The target is the ribosomal processing cysteine protease Prp: MIVVTMTQSSLTIDGHAARPAGVPAGNNIVCAAVSALTLTLIEGMRAVAGMRIDTEERDGRIRIGWMQMNEKGRALLDTWLIGIQNIRDSYGEITIL

The starting binder is a nanobody, numbered sequentially rather than by an antibody scheme: EVQLVESGGGVVQPGRSLRLSCAASGFTISYWSMHWVRQAPGKGLEWIGYIDYYGKTKYNPSLKSLVTISRDDSTNTLYLQMNSLRAEDTAIYYCAKGLVALETPNPLKYLDYWGKGTLVTVSS

This is the structural model for those sequences.
């Protein structure tokens, strides 16, 4: 359901939508967890790693783009990937490309 | 769809060299840590080493002098060069996609996708 795609200059999370009204909370645990980790990653890349990043969010897709990755930024991204793996191990429904 | 397809295995005589290939599709190998792992008959998995997204290699210390990992970004292919093969190197050899660069004693935990493996038999 959720597809994570990484390139040298971007990270895209597809199939992650804002919770629509009326959706049971149980169906949104994965989306809530991914959203919390992703917002933390965005703030960490800017504030902790000092990266200049662009973000775009549209209809269940989040894209984070950068011109130049740095060591702190990649460490934050690796930590985020570990978090995504933990969510996938608990609930499934995530593909990482 | 992600696929990893190992090739180059077979029967070889002791003392010979062998190069294994791993053709990847569905993702770009140069952006991930790419690993080789082997499993000898009746044994557990043994991590061989990786090449990371910066092109740096790291090896299991017990195998470091015997193996070299490389990749060809233009063909999206990972390689394992093995030298001076011994009977104890008989194993199924797997390539695997890793999520993160590894500083951990448990490198297998973070492997995302695995190939089917290729059998290497070292026998006279």
């Amino acid at each position: 359901m959720i597809v994570v795609t990484m390139t040298q200059s971007s990270l895209t999370i597809d199939g992650h939508a804002a919770r629509p009204a009326g959706v049971p909370a149980g169906n949104n645990i994965v989306c809530a967890a991914v959203s919390a980790l992703t917002l933390t990653l965005i703030e960490g890349m800017r504030a902790v790693a000092g990266m200049r990043i662009d973000t775009e969010e549209r209809d269940g897709r989040i894209r984070i783009g950068w011109m130049q990755m740095n060591e702190k930024g990649r460490a934050l991204l690796d930590t985020w990937l570990i978090g995504i793996q933990n969510i996938r191990d608990s609930y499934g429904e995530i593909t990482i490309l | 769809e992600v696929q990893l397809v190992e090739s180059g295995g077979g029967v070889v005589q002791p003392g010979r060299s062998l190069r294994l290939s791993c053709a990847a599709s569905g993702f770009t190998i140069s952006y991930w840590s790419m690993h080789w792992v082997r499993q000898a008959p009746g044994k557990g998995l043994e991590w061989i080493g990786y090449i990371d997204y910066y092109g740096k290699t790291k090896y299991n210390p017990s195998l470091k002098s015997l193996v070299t990992i490389s990749r060809d970004d233009s063909t999206n292919t990972l390689y394992l060069q093995m030298n001076s093969l011994r009977a104890e190197d008989t194993a199924i050899y797997y390539c695997a996609k890793g999520l993160v660069a590894l500083e951990t004693p448990n490198p297998l935990k973070y492997l995302d996708y695995w190939g089917k493996g290729t059998l290497v038999t070292v026998s006279s």

All structures and binding outcomes here are computed predictions, and none has been measured.

## Mutant 1

The predicted effect of K97G, L99I, Y110W and D112Y on binding is strongly unfavorable. All four lie in the binder's third binding loop, CDR3. Originally, K97 hydrogen-bonds to the backbone of target I96, L99 rests against target Q85 and I96, Y110 covers target I82, and D112 forms a salt bridge with target R88. The mutant cannot be placed reliably, perhaps because two polar anchors go at once. The starting design remains the template, the best design so far, on which the next mutant is built.

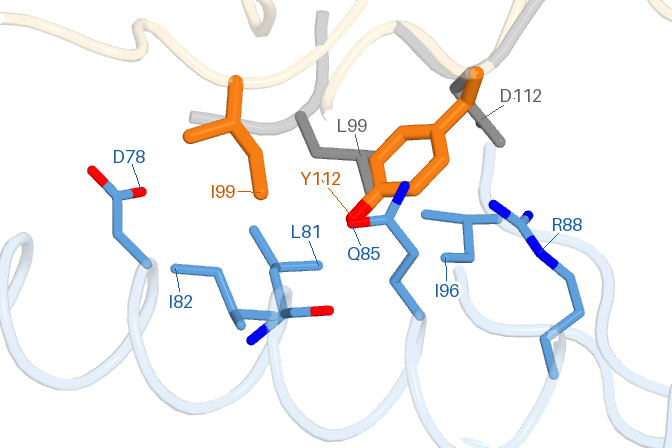
L99I and D112Y, laid onto the template's pose near target Q85, R88 and I96, with old side chains gray, new ones orange and target residues blue. Throughout, dashed lines are the polar contacts of just the one model drawn; the description keeps to bonds found in a majority of the models.

## Mutant 2

With I29L, Y53R, L99V and A101G, the complex is expected to form less readily. In CDR2, binder Y53 lies against target R74 and hydrogen-bonds to target D78. Arginine contacts target M6 instead, possibly repelled by R74, which binder Y54 now meets. The shorter V99 trades target I96 for L81, and binder K109 loses its backbone hydrogen bond to target Q85. Binder positions 29 and 101 make little contact either way.

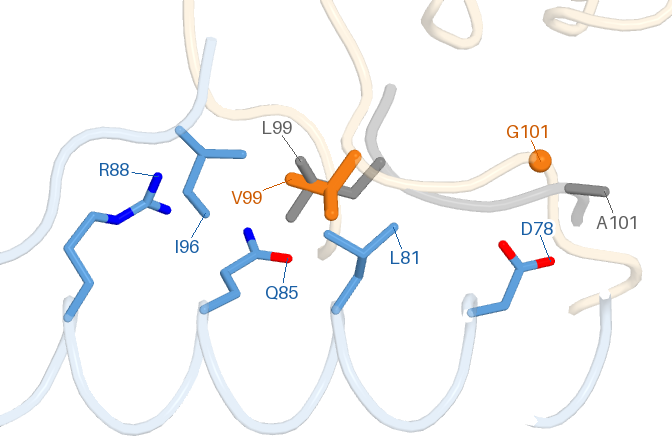
L99V and A101G beside target D78, L81, Q85 and I96.

## Mutant 3

For W32L, Y53N, K97Y and A101K, the prediction is sharply reduced binding. The template's W32, in CDR1, spreads its ring over a hydrophobic patch of target M6, L81, I96 and L97. Leucine offers less surface, and asparagine lacks the ring and reach of Y53. Either loss could matter, but no dependable pose emerges to show which.

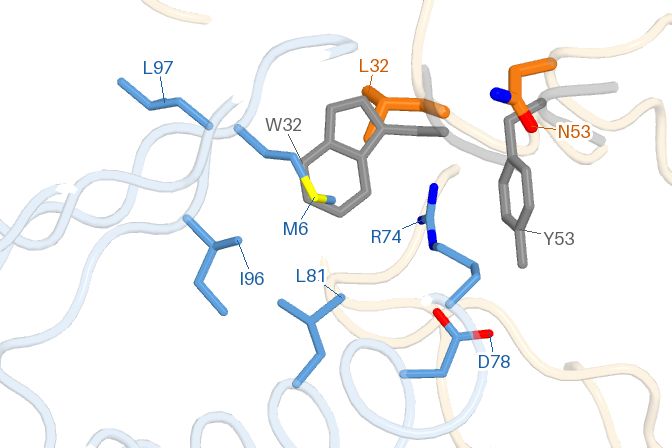
W32L and Y53N, laid onto the template's pose near target M6, R74, D78 and L97.

## Mutant 4

The variant with Y31N, Y53N, L99D and Y113W is predicted to bind far worse. It gives up the Y31 ring, which lies along target M6, T7 and Q8, as well as the Y53 ring. Binder Y113 only grazes the target to begin with. The new placement is uncertain, but aspartate at 99 would bring charge near hydrophobic target I96, where shedding water is likely costly.

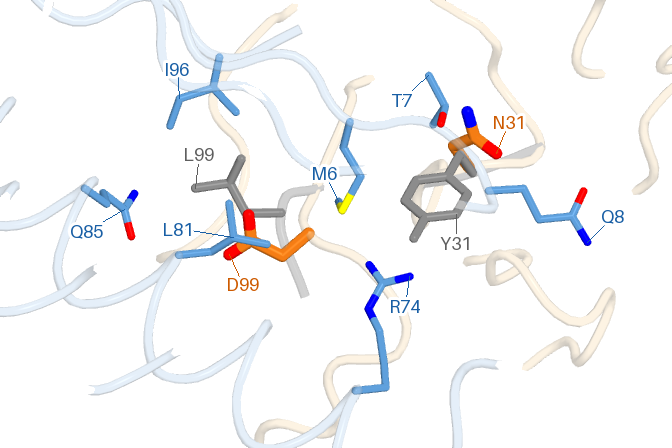
L99D and Y31N, laid onto the template's pose near target M6, Q8, Q85 and I96.

## Mutant 5

The Y31T and W32K variant is modelled as a severely compromised binder. These neighboring aromatics cover the target strands that carry M6 and I96, and without them the binder finds no convincing position. A plausible reason is that a small polar residue and a charged one replace that broad packing surface poorly.

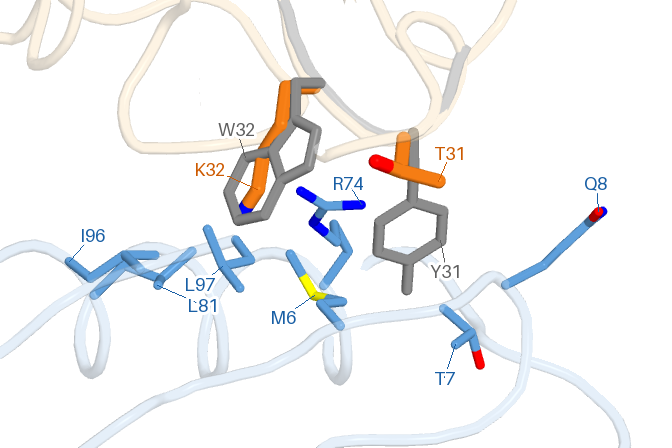
Y31T and W32K, laid onto the template's pose near target M6, Q8, L81 and I96.

## Mutant 6

When W32Y and V100I enter the template, predicted binding declines. Both changes are conservative: tyrosine puts a smaller aromatic ring where W32 meets the target's hydrophobic patch, and isoleucine adds one carbon where V100 meets target D78. Even so, the pose is too uncertain for its contacts to explain the decline.

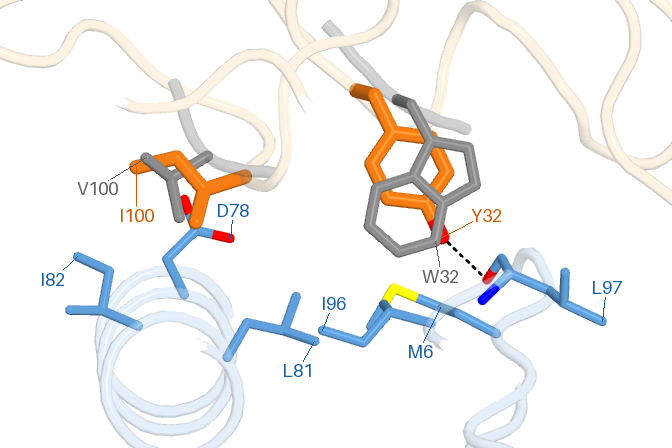
W32Y and V100I with target M6, D78, I82 and L97.

## Mutant 7

The computed effect of F27Y, Y31R, Y53R and D112I on binding is very unfavorable. Binder F27 makes only slight contact with target L97, but the other changes remove two packing rings and the salt bridge to target R88. Two new arginines near target R74 may add repulsion, though there is no trustworthy pose to confirm it.

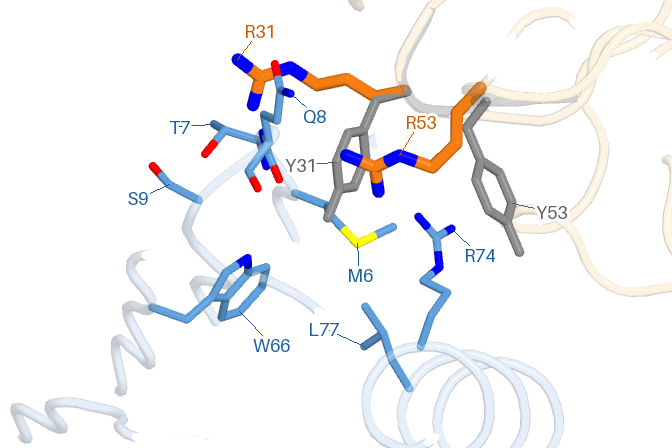
Y31R and Y53R, laid onto the template's pose near target M6, Q8 and R74.

## Mutant 8

With Y31V and W32Y, the complex is expected to form more readily. V31 keeps the contacts with target M6, T7 and Q8 despite its smaller size. Y32 lets go of target L81 but holds M6, I96 and L97, and adds a hydrogen bond to the L97 backbone.

The neighbors adjust too. Binder S30 gains a hydrogen bond to target Q8, and binder L99 moves from target I96 to the helical residues L81 and I82. These gains apparently outweigh the lost hydrogen bonds from binder Y53 and K97. Since W32Y also appears in mutant 6, its value may depend on the accompanying change. This mutant becomes the template.

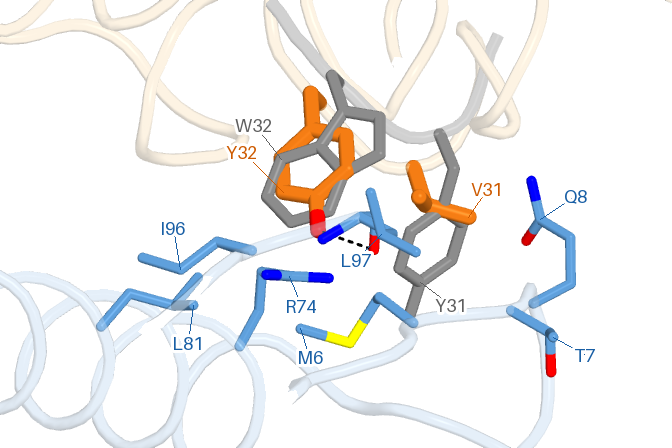
W32Y and Y31V against target M6, T7, Q8 and L97.

## Mutant 9

For V100I and L102G, the prediction is greatly reduced binding. I100 touches target D78 and I82 just as valine does. G102 keeps the backbone hydrogen bond to target D78 but loses the leucine's packing against target R74, while binder L99 regains target I96. Such modest differences do not readily explain so large a drop.

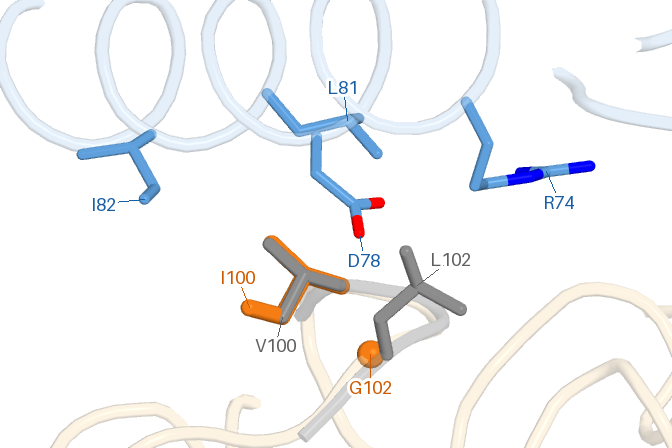
V100I and L102G beside target R74, D78 and I82.

## Mutant 10

The V31Y and N106D variant is predicted to bind much worse. Binder N106 has no lasting target contact, whereas V31 sits against target M6, T7 and Q8. Tyrosine may fit less well there now that binder residue 32 is also tyrosine, but the mutant has no reliable pose, and N106D could contribute.

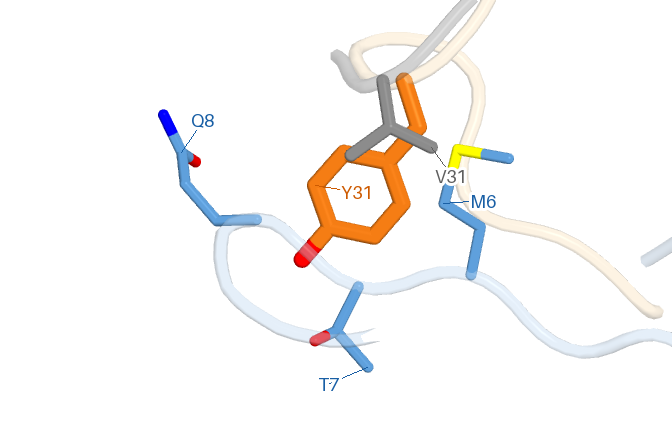
V31Y beside target M6, T7 and Q8.

## Mutant 11

The T28D and V100I variant is modelled as an improved binder. Binder residue 28 stays at the rim, brushing target Q8 instead of M6, and I100 keeps the contacts with target D78 and I82. The visible gain lies elsewhere, as binder D112 again forms a salt bridge with target R88. V100I also occurs in two earlier losses, so it cannot simply take the credit. Both changes pass into the template.

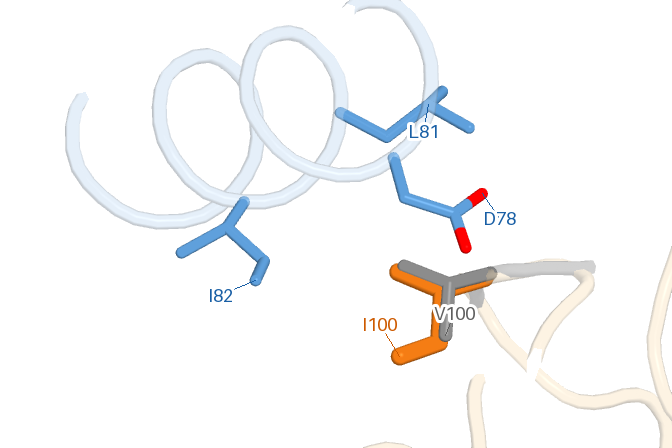
V100I against target D78, L81 and I82.

## Mutant 12

When Y53Q and K97F enter the template, predicted binding falls steeply. Y53 here hydrogen-bonds to target Q8 and leans on target R74, while K97 only skims target I96. Glutamine can form hydrogen bonds but offers arginine no aromatic face. That may be the loss that matters, although the mutant's placement is unresolved.

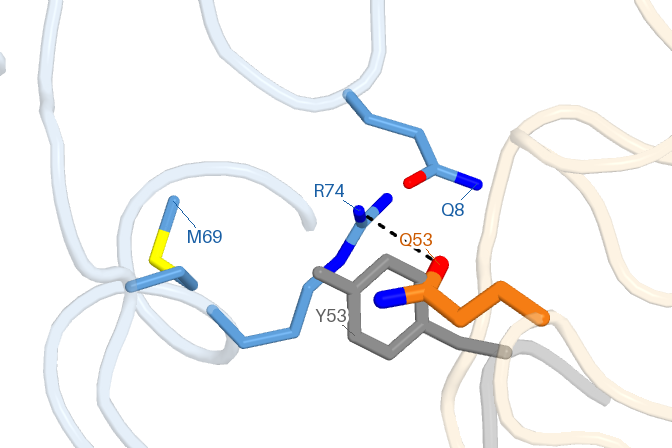
Y53Q near target Q8, M69 and R74.

## Mutant 13

The predicted effect of Y54S, A101G, L102G and N106E on binding is favorable. Both glycines give up packing against target R74 but keep their hydrogen bonds to target D78, which come from the backbone and need no side chain. Neither S54 nor E106 makes steady contact, and binder Y53 loses its hydrogen bond to target Q8.

The contacts alone do not explain the gain. Two adjacent glycines may let the loop settle around target D78 with less strain, something the lone G102 of mutant 9 might not allow. All four changes join the template.

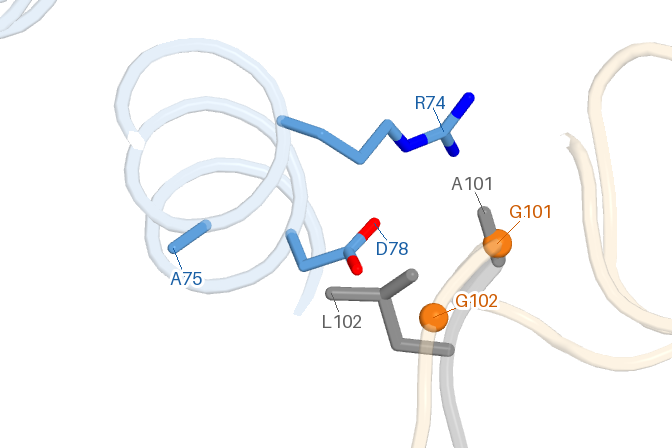
L102G and A101G beside target R74, A75 and D78.

## Mutant 14

With Y32R and Y53E, the complex is expected to form far less readily. E53 adds a salt bridge to target R74, and R32 keeps the hydrogen bond to target L97 but no longer packs against it. Two backbone hydrogen bonds disappear, from binder V31 to target R74 and from binder G102 to target D78, while binder S30 gains one to target Q8. The new charge pair seems too little to repay the lost rings and bonds.

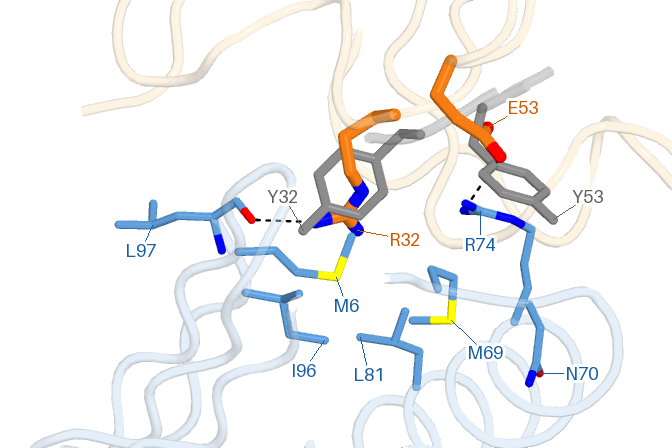
Y32R and Y53E with target M6, R74 and L97.

## Mutant 15

For Y32V, Y53D, G102Y and Y113L, the prediction is much weaker binding. The changes strip away the rings that meet target M6, L97 and R74, and add bulk where the binder backbone bonds to target D78. Binder Y113 is only peripheral. With no credible pose, these effects cannot be separated.

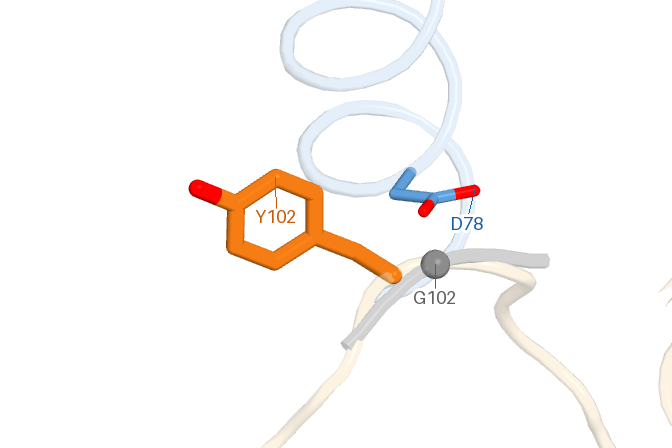
G102Y beside target D78.

## Mutant 16

The V31I and S54D variant is predicted to bind far worse. The binder adopts a different pose: I31 leaves target M6, T7 and Q8 for D78, I82 and Q85. Binder D54, at a position previously without steady contact, pairs with target R88 but sits near the like charge of target D89. These contacts belong to another arrangement, so they should not be read as additions to the template's interface.

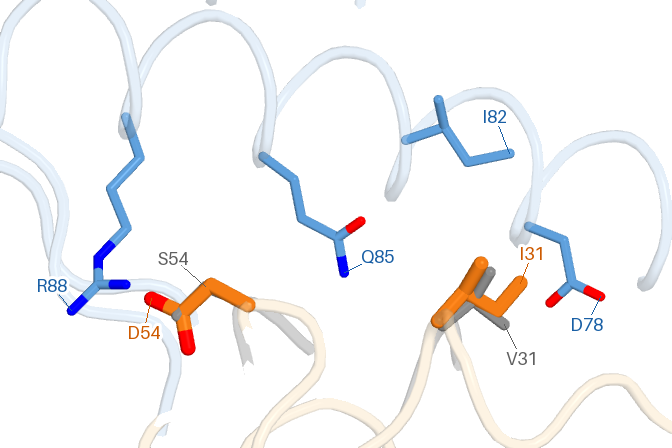
V31I and S54D near target D78, I82, Q85 and R88, with the template laid onto the new pose.

## Mutant 17

The V31Y and I100V variant is modelled as a much poorer binder. Both changes restore starting residues. Y31 keeps valine's contacts and adds a hydrogen bond to the backbone of target Q8, while V100 touches target L81 as well as D78 and I82. The only evident loss is the hydrogen bond from binder S30 to target Q8. That hardly explains the size of the drop, and shows that more contacts need not mean better predicted binding.

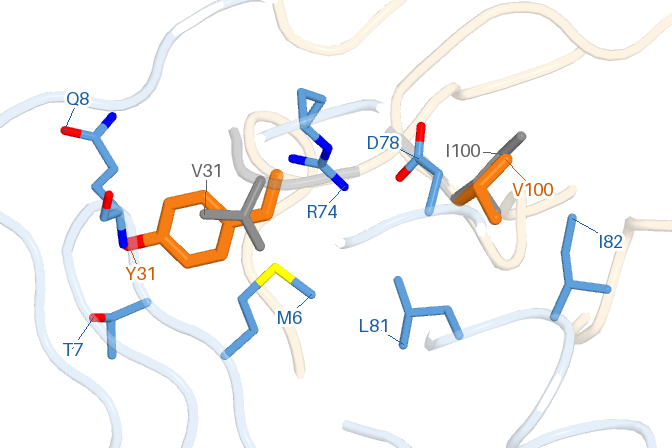
V31Y and I100V with target M6, Q8, D78 and I82.

## Mutant 18

When L99A and I100W enter the template, predicted binding declines sharply. L99 and I100 together cover the target's helical face at D78, L81, I82 and Q85. Alanine probably leaves a gap, and tryptophan may be too bulky to compensate from next door, although no reliable pose is available to check this.

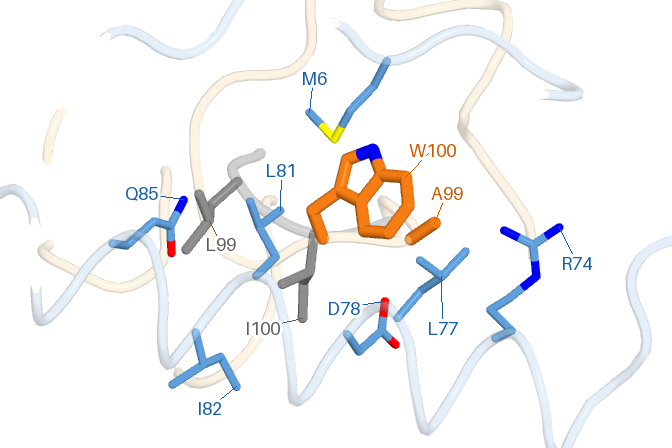
I100W and L99A, laid onto the template's pose near target D78, L81, I82 and Q85.

## Mutant 19

The computed effect of V31Q and G101E on binding is strongly unfavorable. Glutamine replaces a compact side chain against target M6, T7 and Q8 with a longer, polar one. Glutamate puts negative charge where the binder backbone bonds to target D78, itself negative. Repulsion is a reasonable guess, but the binder cannot be placed with confidence.

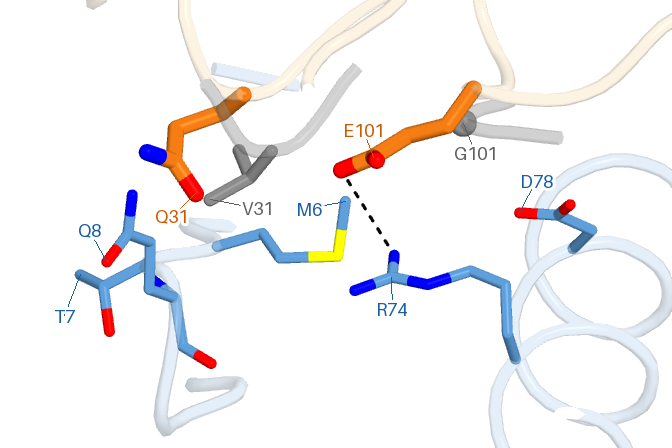
V31Q and G101E near target M6, Q8, R74 and D78.

## What the predictions favor

The best design is mutant 13, with a confidently modelled interface and far better predicted binding than the start. It carries T28D, Y31V, W32Y, Y54S, V100I, A101G, L102G and N106E.

Its sequence is: EVQLVESGGGVVQPGRSLRLSCAASGFDISVYSMHWVRQAPGKGLEWIGYIDYSGKTKYNPSLKSLVTISRDDSTNTLYLQMNSLRAEDTAIYYCAKGLIGGETPEPLKYLDYWGKGTLVTVSS

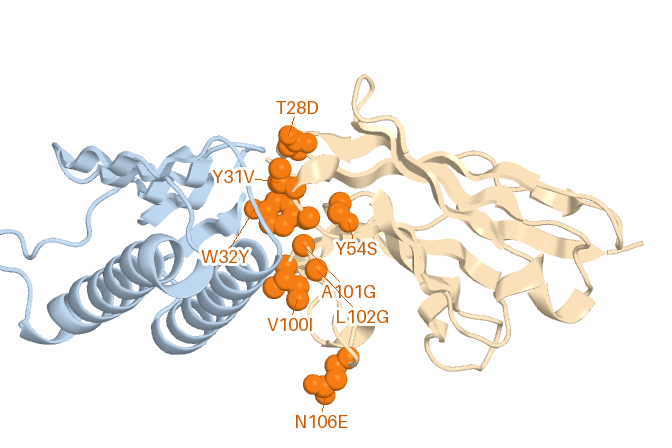
The final complex, with the target pale blue, the binder pale orange and side chains that differ from the start as orange spheres.

No mutant makes only one change, so the preference at each position is an inference. Against the target's strands, the predictions favor a compact valine at binder position 31 beside a tyrosine at 32. Together they cover target M6, T7, Q8 and L97, and the tyrosine hydrogen-bonds to the L97 backbone. Binder F27 adds packing against target L97, and binder S30 a hydrogen bond to target Q8.

Against the target's helical face, they favor an aromatic Y53 on target R74, and medium-sized aliphatic side chains, L99 and I100, over target D78, L81, I82 and Q85. Binder Y110 also rests on target I82. Target D78 takes hydrogen bonds from the binder backbone at 101 and 102, where a pair of glycines serves well.

The predictions disfavor designs that lose the ring at binder position 32 or 53, even when a salt bridge is gained. They also go against designs that enlarge V31 beside Y32, shrink or charge L99, or put large aromatic or charged side chains at binder positions 100 to 102. Finally, W32Y, V100I, A101G and L102G each appear in both gains and losses, so a change is best judged together with those that accompany it.